Designing a minibinder against a Psychromonas GTP-binding protein

This site on a GTP-binding protein from Psychromonas mixes exposed hydrophobic side chains with polar and charged ones. A binder has to cover the greasy surface without stripping water from polar groups and leaving them with no partner.

Target sequence: MQQKISCHLIAGFLGAGKTHFIKQLTANKPINERWVILVNEVGQQSYPIDQLKAQNIAVKTVLGGCLCCTAGLPFRVALNEMIRDNKPDRIFIEPAGAGHLDNIKTLLTGQFYQPIINIAPTQCLLNTAHLNDATFSEHESYQQLIQQSDALLIYSGEGVKQAEVMAERFAKPLTILQSNKQDYRLLHAVD

Starting minibinder, 94 residues: PPPPRRRRRGEEDDEDHDEIEEMIMEMIRMLIKQLEGMDWDKYIDFMVAFSKVAMAMAKEFGMSQEELEEIVDEALEKVLEENEEFKKKKKKKK

The two are predicted to dock like this:
């Protein structure tokens, strides 16, 4: 019997650096673990598929629209097939937005997936440019994404002070990322 | 009151929905058996088959994904109620 699969939801507004962050995590993947990355990107894929496959990391890109936004049957088929075919120890999901984040959380904590998936605290990656732009930072959808996440991430730099203000406002723990290499174990921590 | 579901292809659509629900309930019962056996590989094989059958049924019967998801939720609730009633009777007999 295998252990439950650890599932990591990495949220963030478009352009927050989610793909870059997940790629950094792969540098610290235990050699004997198998990982799946489910991405909700419209357009060109940014993951080096063949290089990741050589590391036992499978990537499934689901093009945008309703297939990725609702966590409906097509998303469930893709998820189930990736689990069967790769037998992963960890799954990383890039939600499309706040509504998709809630739908995925409801699905993975439900009766069908609860026996096989252990969902880690949801992380929201903040970006300095978004925090400095009131068009993003005060928009309802941006604030909903933060509110629906369990914890916040920000790379060290100029945006840290504003990230701390946002974290205090929404009562969310904040992790300041200090290096180019990220260890997946930080995703289980919630202050 | 009329049948609870909208007709898609005449009177046979309502009978198809009842048959669909019973098929889904049986599939859910099988999933629960796999959990009780603690055979995760068989469980995920069944989950793949279940999700694909659900998609095919929605397409074949002209159902939206939301309509089929409602039937799945109802079927799951009924199967869980069956299991709770069975567990209560078993405890009372001890």
């Amino acid at each position: 019997m295998q252990q439950k699969i650890s599932c990591h939801l990495i949220a963030g507004f478009l352009g927050a650096g989610k793909t870059h962050f997940i790629k950094q995590l792969t540098a610290n993947k235990p050699i004997n673990e198998r990982w799946v990355i489910l991405v909700n990107e419209v357009g060109q894929q940014s993951y080096p598929i063949d290089q990741l496959k050589a590391q036992n990391i499978a990537v499934k890109t689901v093009l945008g629209g309703c297939l990725c936004c609702t966590a409906g049957l097509p998303f469930r088929v893709a998820l189930n097939e990736m689990i069967r075919d790769n037998k992963p120890d960890r799954i990383f999901i890039e939600p499309a937005g706040a509504g998709h984040l809630d739908n995925i959380k409801t699905l993975l904590t439900g009766q069908f997936y609860q026996p096989i998936i252990n969902i880690a605290p949801t992380q929201c990656l903040l970006n300095t440019a978004h925090l400095n732009d009131a068009t993003f930072s005060e928009h309802e959808s941006y604030q909903q994404l933060i509110q629906q996440s369990d914890a916040l991430l920000i790379y060290s730099g100029e945006g840290v002070k504003q990230a701390e203000v946002m974290a205090e406002r929404f009562a969310k723990p904040l992790t300041i990322l200090q290096s180019n290499k990220q260890d997946y174990r930080l995703l289980h921590a919630v202050d | 009151p009329p049948p609870p579901r909208r007709r898609r292809r005449g009177e046979e659509d309502d009978e198809d929905h009842d048959e669909i629900e019973e098929m889904i309930m049986e599939m859910i019962r099988m999933l629960i058996k796999q959990l009780e056996g603690m055979d995760w590989d068989k469980y995920i094989d069944f989950m793949v088959a279940f999700s694909k059958v659900a998609m095919a049924m929605a397409k074949e019967f002209g159902m939206s994904q939301e309509e089929l998801e409602e039937i799945v939720d109802e079927a799951l609730e009924k199967v869980l109620e069956e299991n709770e009633e069975f567990k209560k009777k078993k405890k009372k007999k001890k």

The target offers a helix bearing L73, P74, R76, V77, N80, E81 and R84, and a loop bearing Q111, F112, Y113, P115 and I116. Three binder helices meet this surface. All structures and outcomes here are model predictions, and experiments might tell a different story. Each trial mutates the best binder so far, called the working design, and is compared with it.

Trial 1. Q65->W replaces a glutamine in binder helix 3 that rests against target L73 and P74. Predicted affinity increases. Tryptophan touches the same pair, and its broad ring probably covers these nonpolar residues better than an amide does. W65 joins the working design.

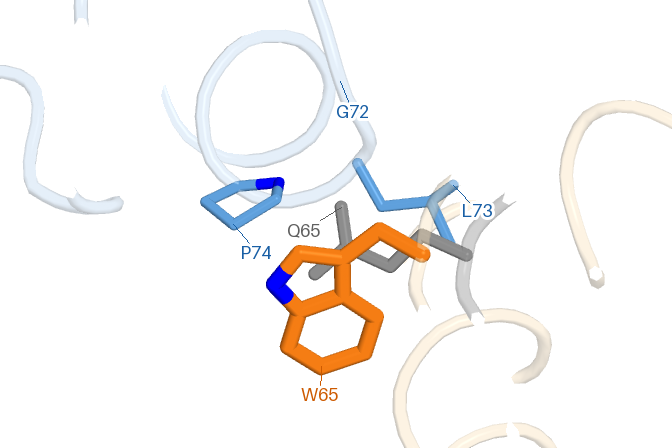
Q65->W beside target G72, L73 and P74, with the old side chain gray, the new one orange and the target's residues blue. These views use one predicted model apiece and draw its polar contacts as dashes; the text goes by what most predictions agree on, which may be fewer bonds.

Trial 2. L80->M changes a helix 3 leucine that touches target Q111. Predicted affinity is essentially unchanged. Methionine keeps the contact, suggesting that either nonpolar chain serves here. The working design retains L80.

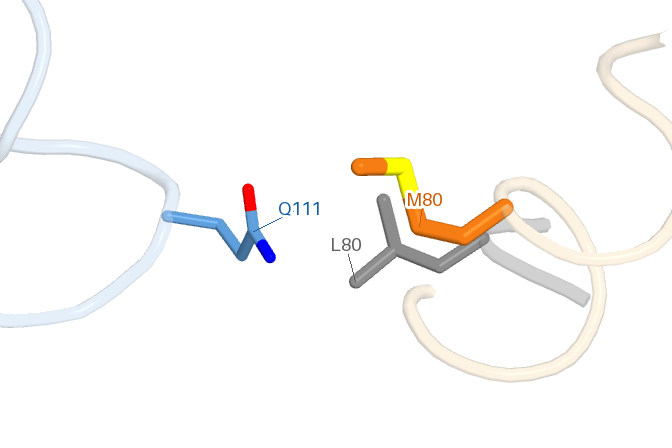
L80->M beside target Q111.

Trial 3. M47->A and S51->K both alter helix 2. M47 lies against target N80, F112 and Y113, with a backbone hydrogen bond to N80, while S51 touches target V77 and also hydrogen-bonds to N80. Predicted affinity decreases sharply, and both mutations are dropped. The variant cannot be placed reliably on the target. Alanine may leave a cavity and lysine may crowd the interface, but their effects cannot be separated.

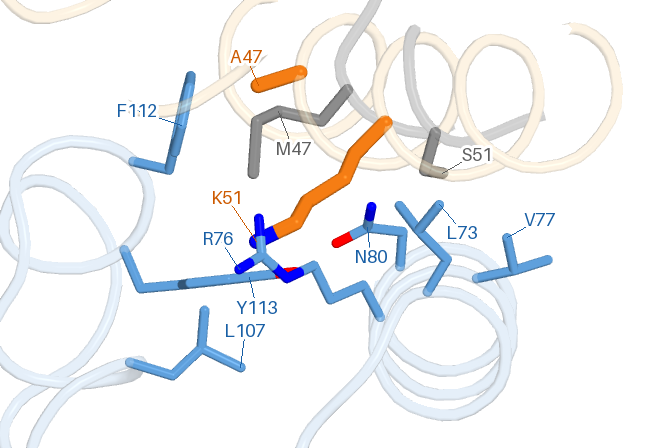
M47->A and S51->K, overlaid on the working design's pose, near target V77, N80, F112 and Y113.

Trial 4. W40->M and M47->L change two helix 2 residues, the first touching target P115 and I116, the second target N80, F112 and Y113. Predicted affinity holds about level. L47 preserves methionine's contacts, M40 reaches only I116, and binder E69 loses a salt bridge to target R76. These hydrophobic replacements seem tolerated together, but neither is adopted.

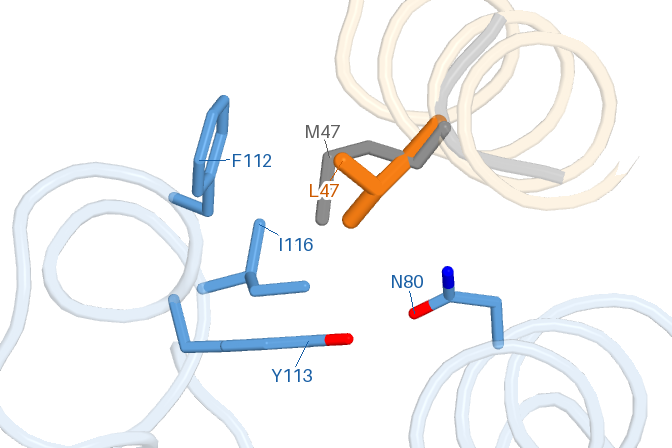
M47->L among target N80, F112, Y113 and I116.

Trial 5. M47->Q puts an amide in place of the methionine beside target F112 and Y113, while E66->A removes a helix 3 glutamate that only grazes target T70. There is a large decrease in predicted affinity, and the pair is discarded. No dependable binding arrangement emerges. Burying a polar group against aromatic rings is a plausible cause, though E66->A may contribute.

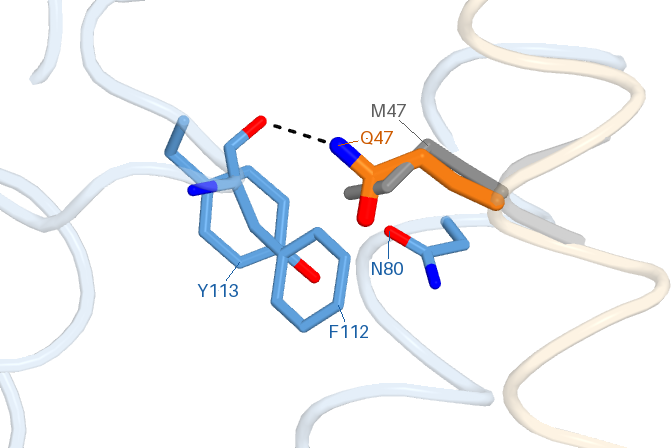
M47->Q near target N80, F112 and Y113.

Trial 6. M47->L now comes alone, at the position that meets target N80, F112 and Y113. Predicted affinity decreases, so M47 stays. Leucine keeps both aromatic contacts and the backbone hydrogen bond but no longer nestles against N80. Its branched shape may fit less readily than flexible methionine in this setting.

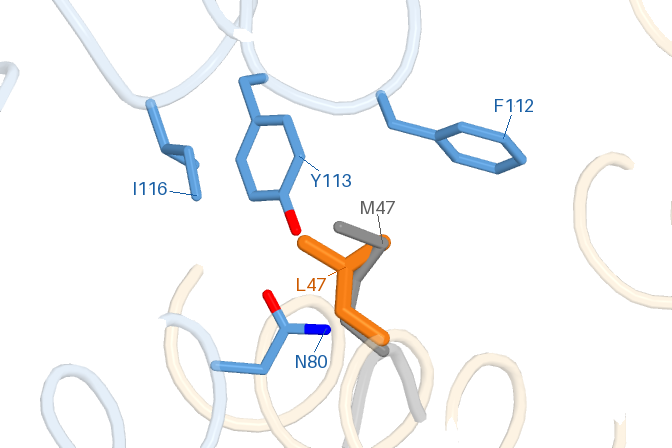
M47->L with target N80, F112, Y113 and I116.

Trial 7. Q34->Y changes a helix 1 residue with no lasting target contact, and W65->Y swaps the ring lying on target L73 and P74. Predicted affinity increases, and both mutations enter the working design. Y65 touches the same pair, while Y34 still lacks a consistent partner. Tyrosine might fit better at 65, or Y34 might help the binder's fold, but the contacts do not decide this.

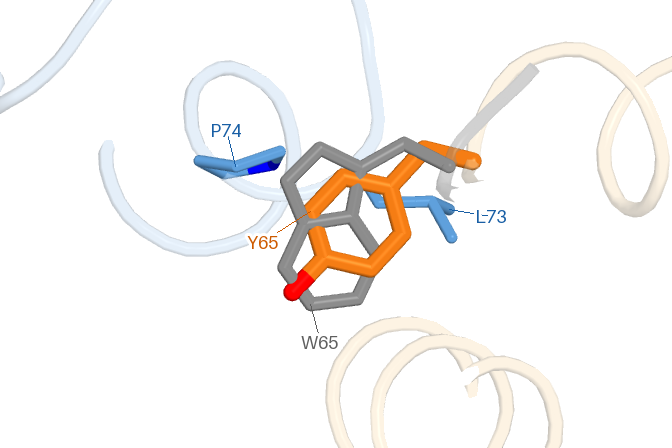
W65->Y against target L73 and P74.

Trial 8. M55->E replaces a helix 2 methionine covering target L73, P74 and V77, and E66->D shortens a side chain with no regular target partner. Predicted affinity decreases greatly, and neither is kept. E55 only brushes those three residues, and D66 stays unengaged. A charge facing this hydrophobic patch is the likelier culprit, although it is not tested alone.

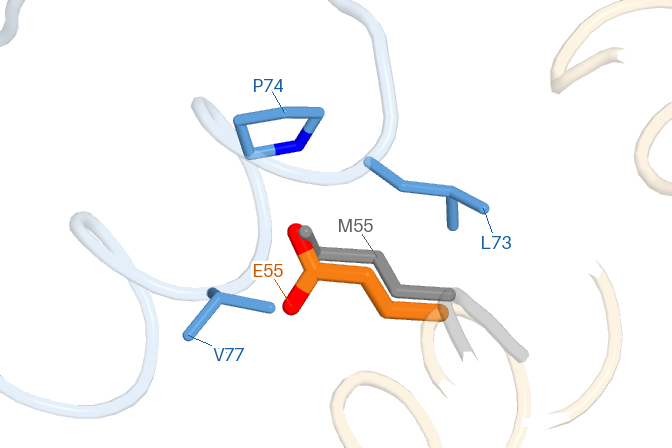
M55->E near target L73, P74 and V77.

Trial 9. M47->L revisits the contact with target N80, F112 and Y113, now in a binder carrying Y34 and Y65. This time predicted affinity hardly moves. Leucine retains all of methionine's contacts, though binder I44 loses touch with target I116. Leucine thus packs against N80 in both neutral trials but not in the unfavorable one, hinting that this contact matters. M47 remains.

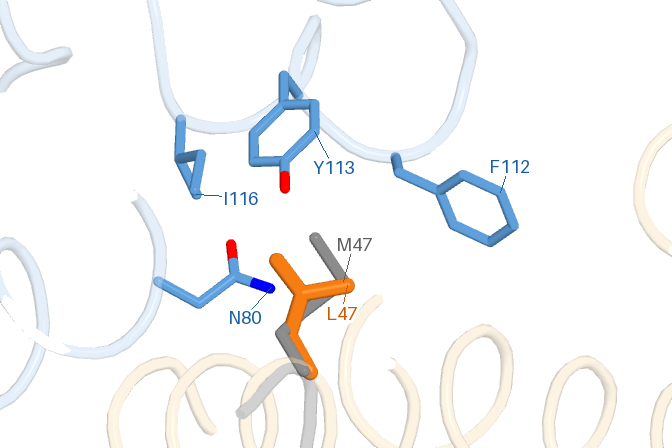
M47->L beside target N80, F112, Y113 and I116.

Trial 10. L76->E places a charge in helix 3 where leucine touches target Q111 and F112. The result is a decrease in predicted affinity, and L76 stays. Glutamate still meets F112 and forms a salt bridge with target R76. Around F112, binder F50 and V72 lose contact while I32 and Y43 gain it. The new ion pair apparently cannot repay the disturbed hydrophobic packing.

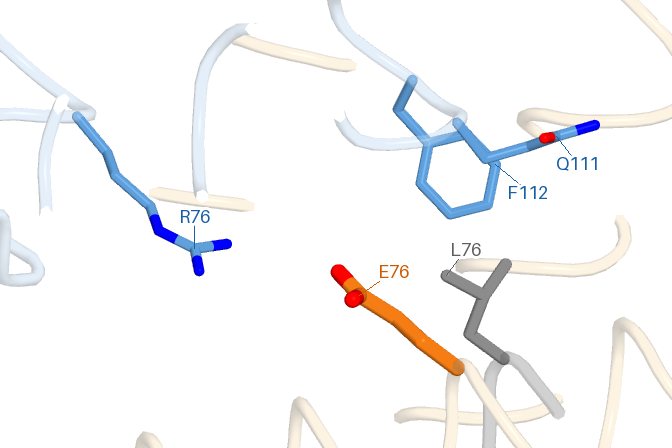
L76->E with target R76, Q111 and F112.

Trial 11. S51->T adds a methyl group to the serine that now touches target R76 and V77 and hydrogen-bonds to N80. Alongside it, L68->A trims a helix 3 leucine that skims target L73. Predicted affinity decreases steeply, and both are set aside. T51 keeps the hydrogen bond but trades V77 for L73, and A68 makes no stable contact. Despite some new contacts elsewhere, binder I28, L31 and L35 lose theirs with the target loop. Either mutation could be shifting how the binder sits.

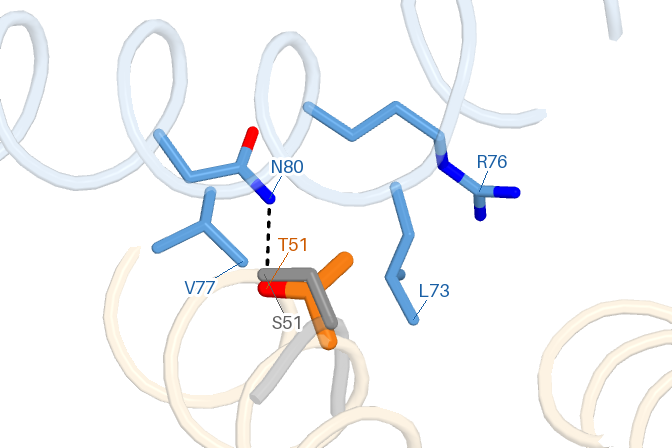
S51->T among target L73, R76, V77 and N80.

Trial 12. S51->T is paired with L76->E, altering the serine beside target R76, V77 and N80 and the leucine beside target Q111 and F112. Predicted affinity decreases sharply, and the working design stands. T51 keeps serine's partners and E76 again pairs with target R76, while binder I44 and V72 lose contacts with the loop. The loss exceeds that of L76->E alone, suggesting that even one extra methyl at 51 is costly.

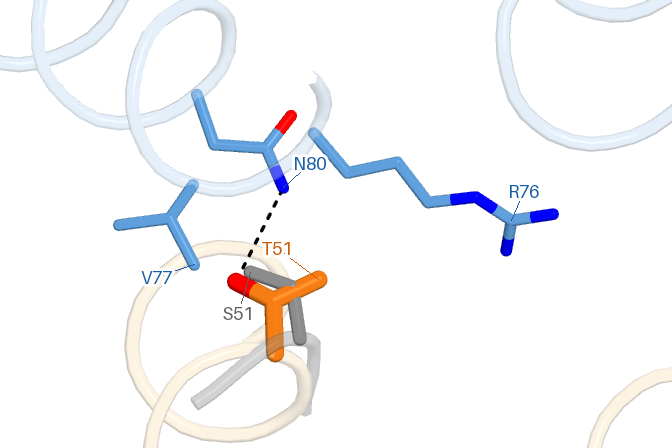
S51->T beside target R76, V77 and N80.

Trial 13. S51->Y enlarges the serine bonded to target N80, and K52->R replaces its helix 2 neighbor, which touches target V77 and forms a salt bridge with E81. A large decrease in predicted affinity follows, so neither carries forward. Y51 hydrogen-bonds to target R76 instead of N80, R52 keeps the salt bridge, and neither touches V77. The ring is probably too bulky here, though arginine may share the blame.

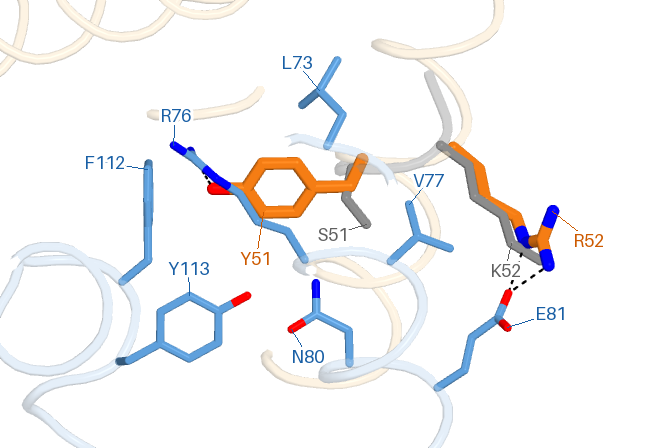
S51->Y and K52->R near target L73, R76, V77, N80 and E81.

Trial 14. K52->I removes the charge paired with target E81, and L76->F enlarges the leucine against target Q111 and F112. Predicted affinity decreases strongly, and both are rejected. I52 touches only target V77, while F76 keeps leucine's partners. The lost salt bridge is a natural explanation, but crowding by phenylalanine cannot be excluded.

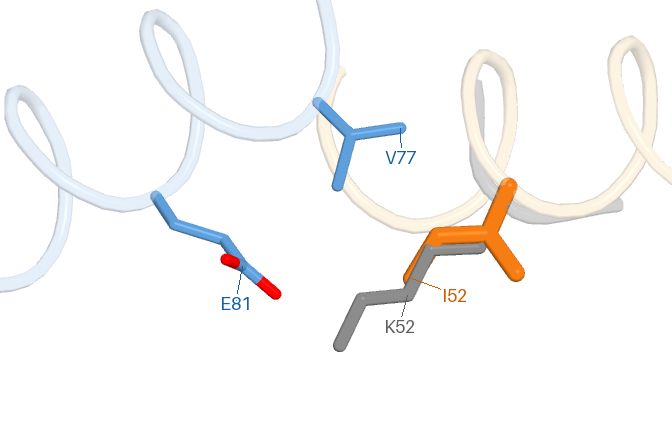
K52->I beside target V77 and E81.

Trial 15. Y43->D replaces a helix 2 tyrosine that hydrogen-bonds to the backbone of target F112 and leans on I116. V72->R replaces a helix 3 valine that also touches F112. Predicted affinity decreases greatly, and neither mutation is kept. The model finds no trustworthy placement for this variant. Aspartate is probably too short to make tyrosine's bond, and both changes bring charge to a hydrophobic cluster.

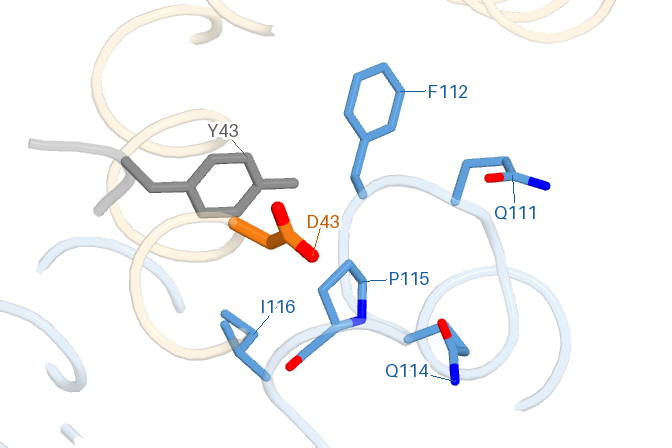
Y43->D, overlaid on the working design's pose, near target F112, P115 and I116.

The best design overall carries Q34->Y and Q65->Y, and its predicted affinity is far higher than that of the starting binder.

Final sequence: PPPPRRRRRGEEDDEDHDEIEEMIMEMIRMLIKYLEGMDWDKYIDFMVAFSKVAMAMAKEFGMSYEELEEIVDEALEKVLEENEEFKKKKKKKK

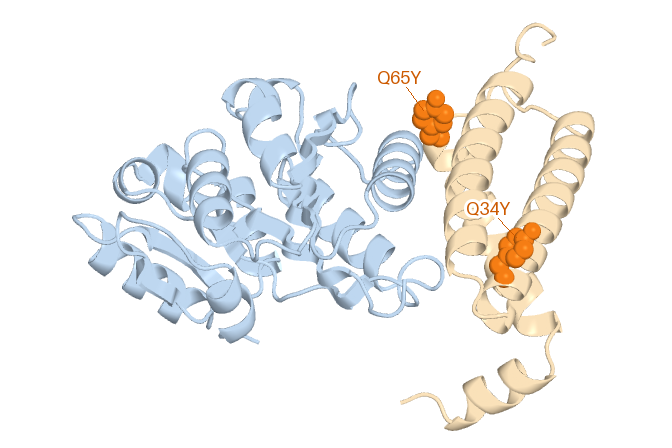
The final complex, with the target pale blue, the binder pale orange and the side chains that differ from the start as orange spheres.

The predictions favor a binder that covers two hydrophobic patches and satisfies the polar residues between them. Over target L73 and P74, they favor an aromatic ring at binder position 65 and a nonpolar chain such as methionine at 55. Around target F112, they favor keeping binder Y43, M47, V72 and L76, with leucine at 47 at best an even exchange. Along the target helix, they favor a small serine at binder position 51 to hydrogen-bond with N80, and lysine at 52 to pair with E81. The changes to avoid, judging largely from paired mutations, are new charges on either patch, a small or polar residue at 47, added bulk at 51 and loss of the positive charge at 52.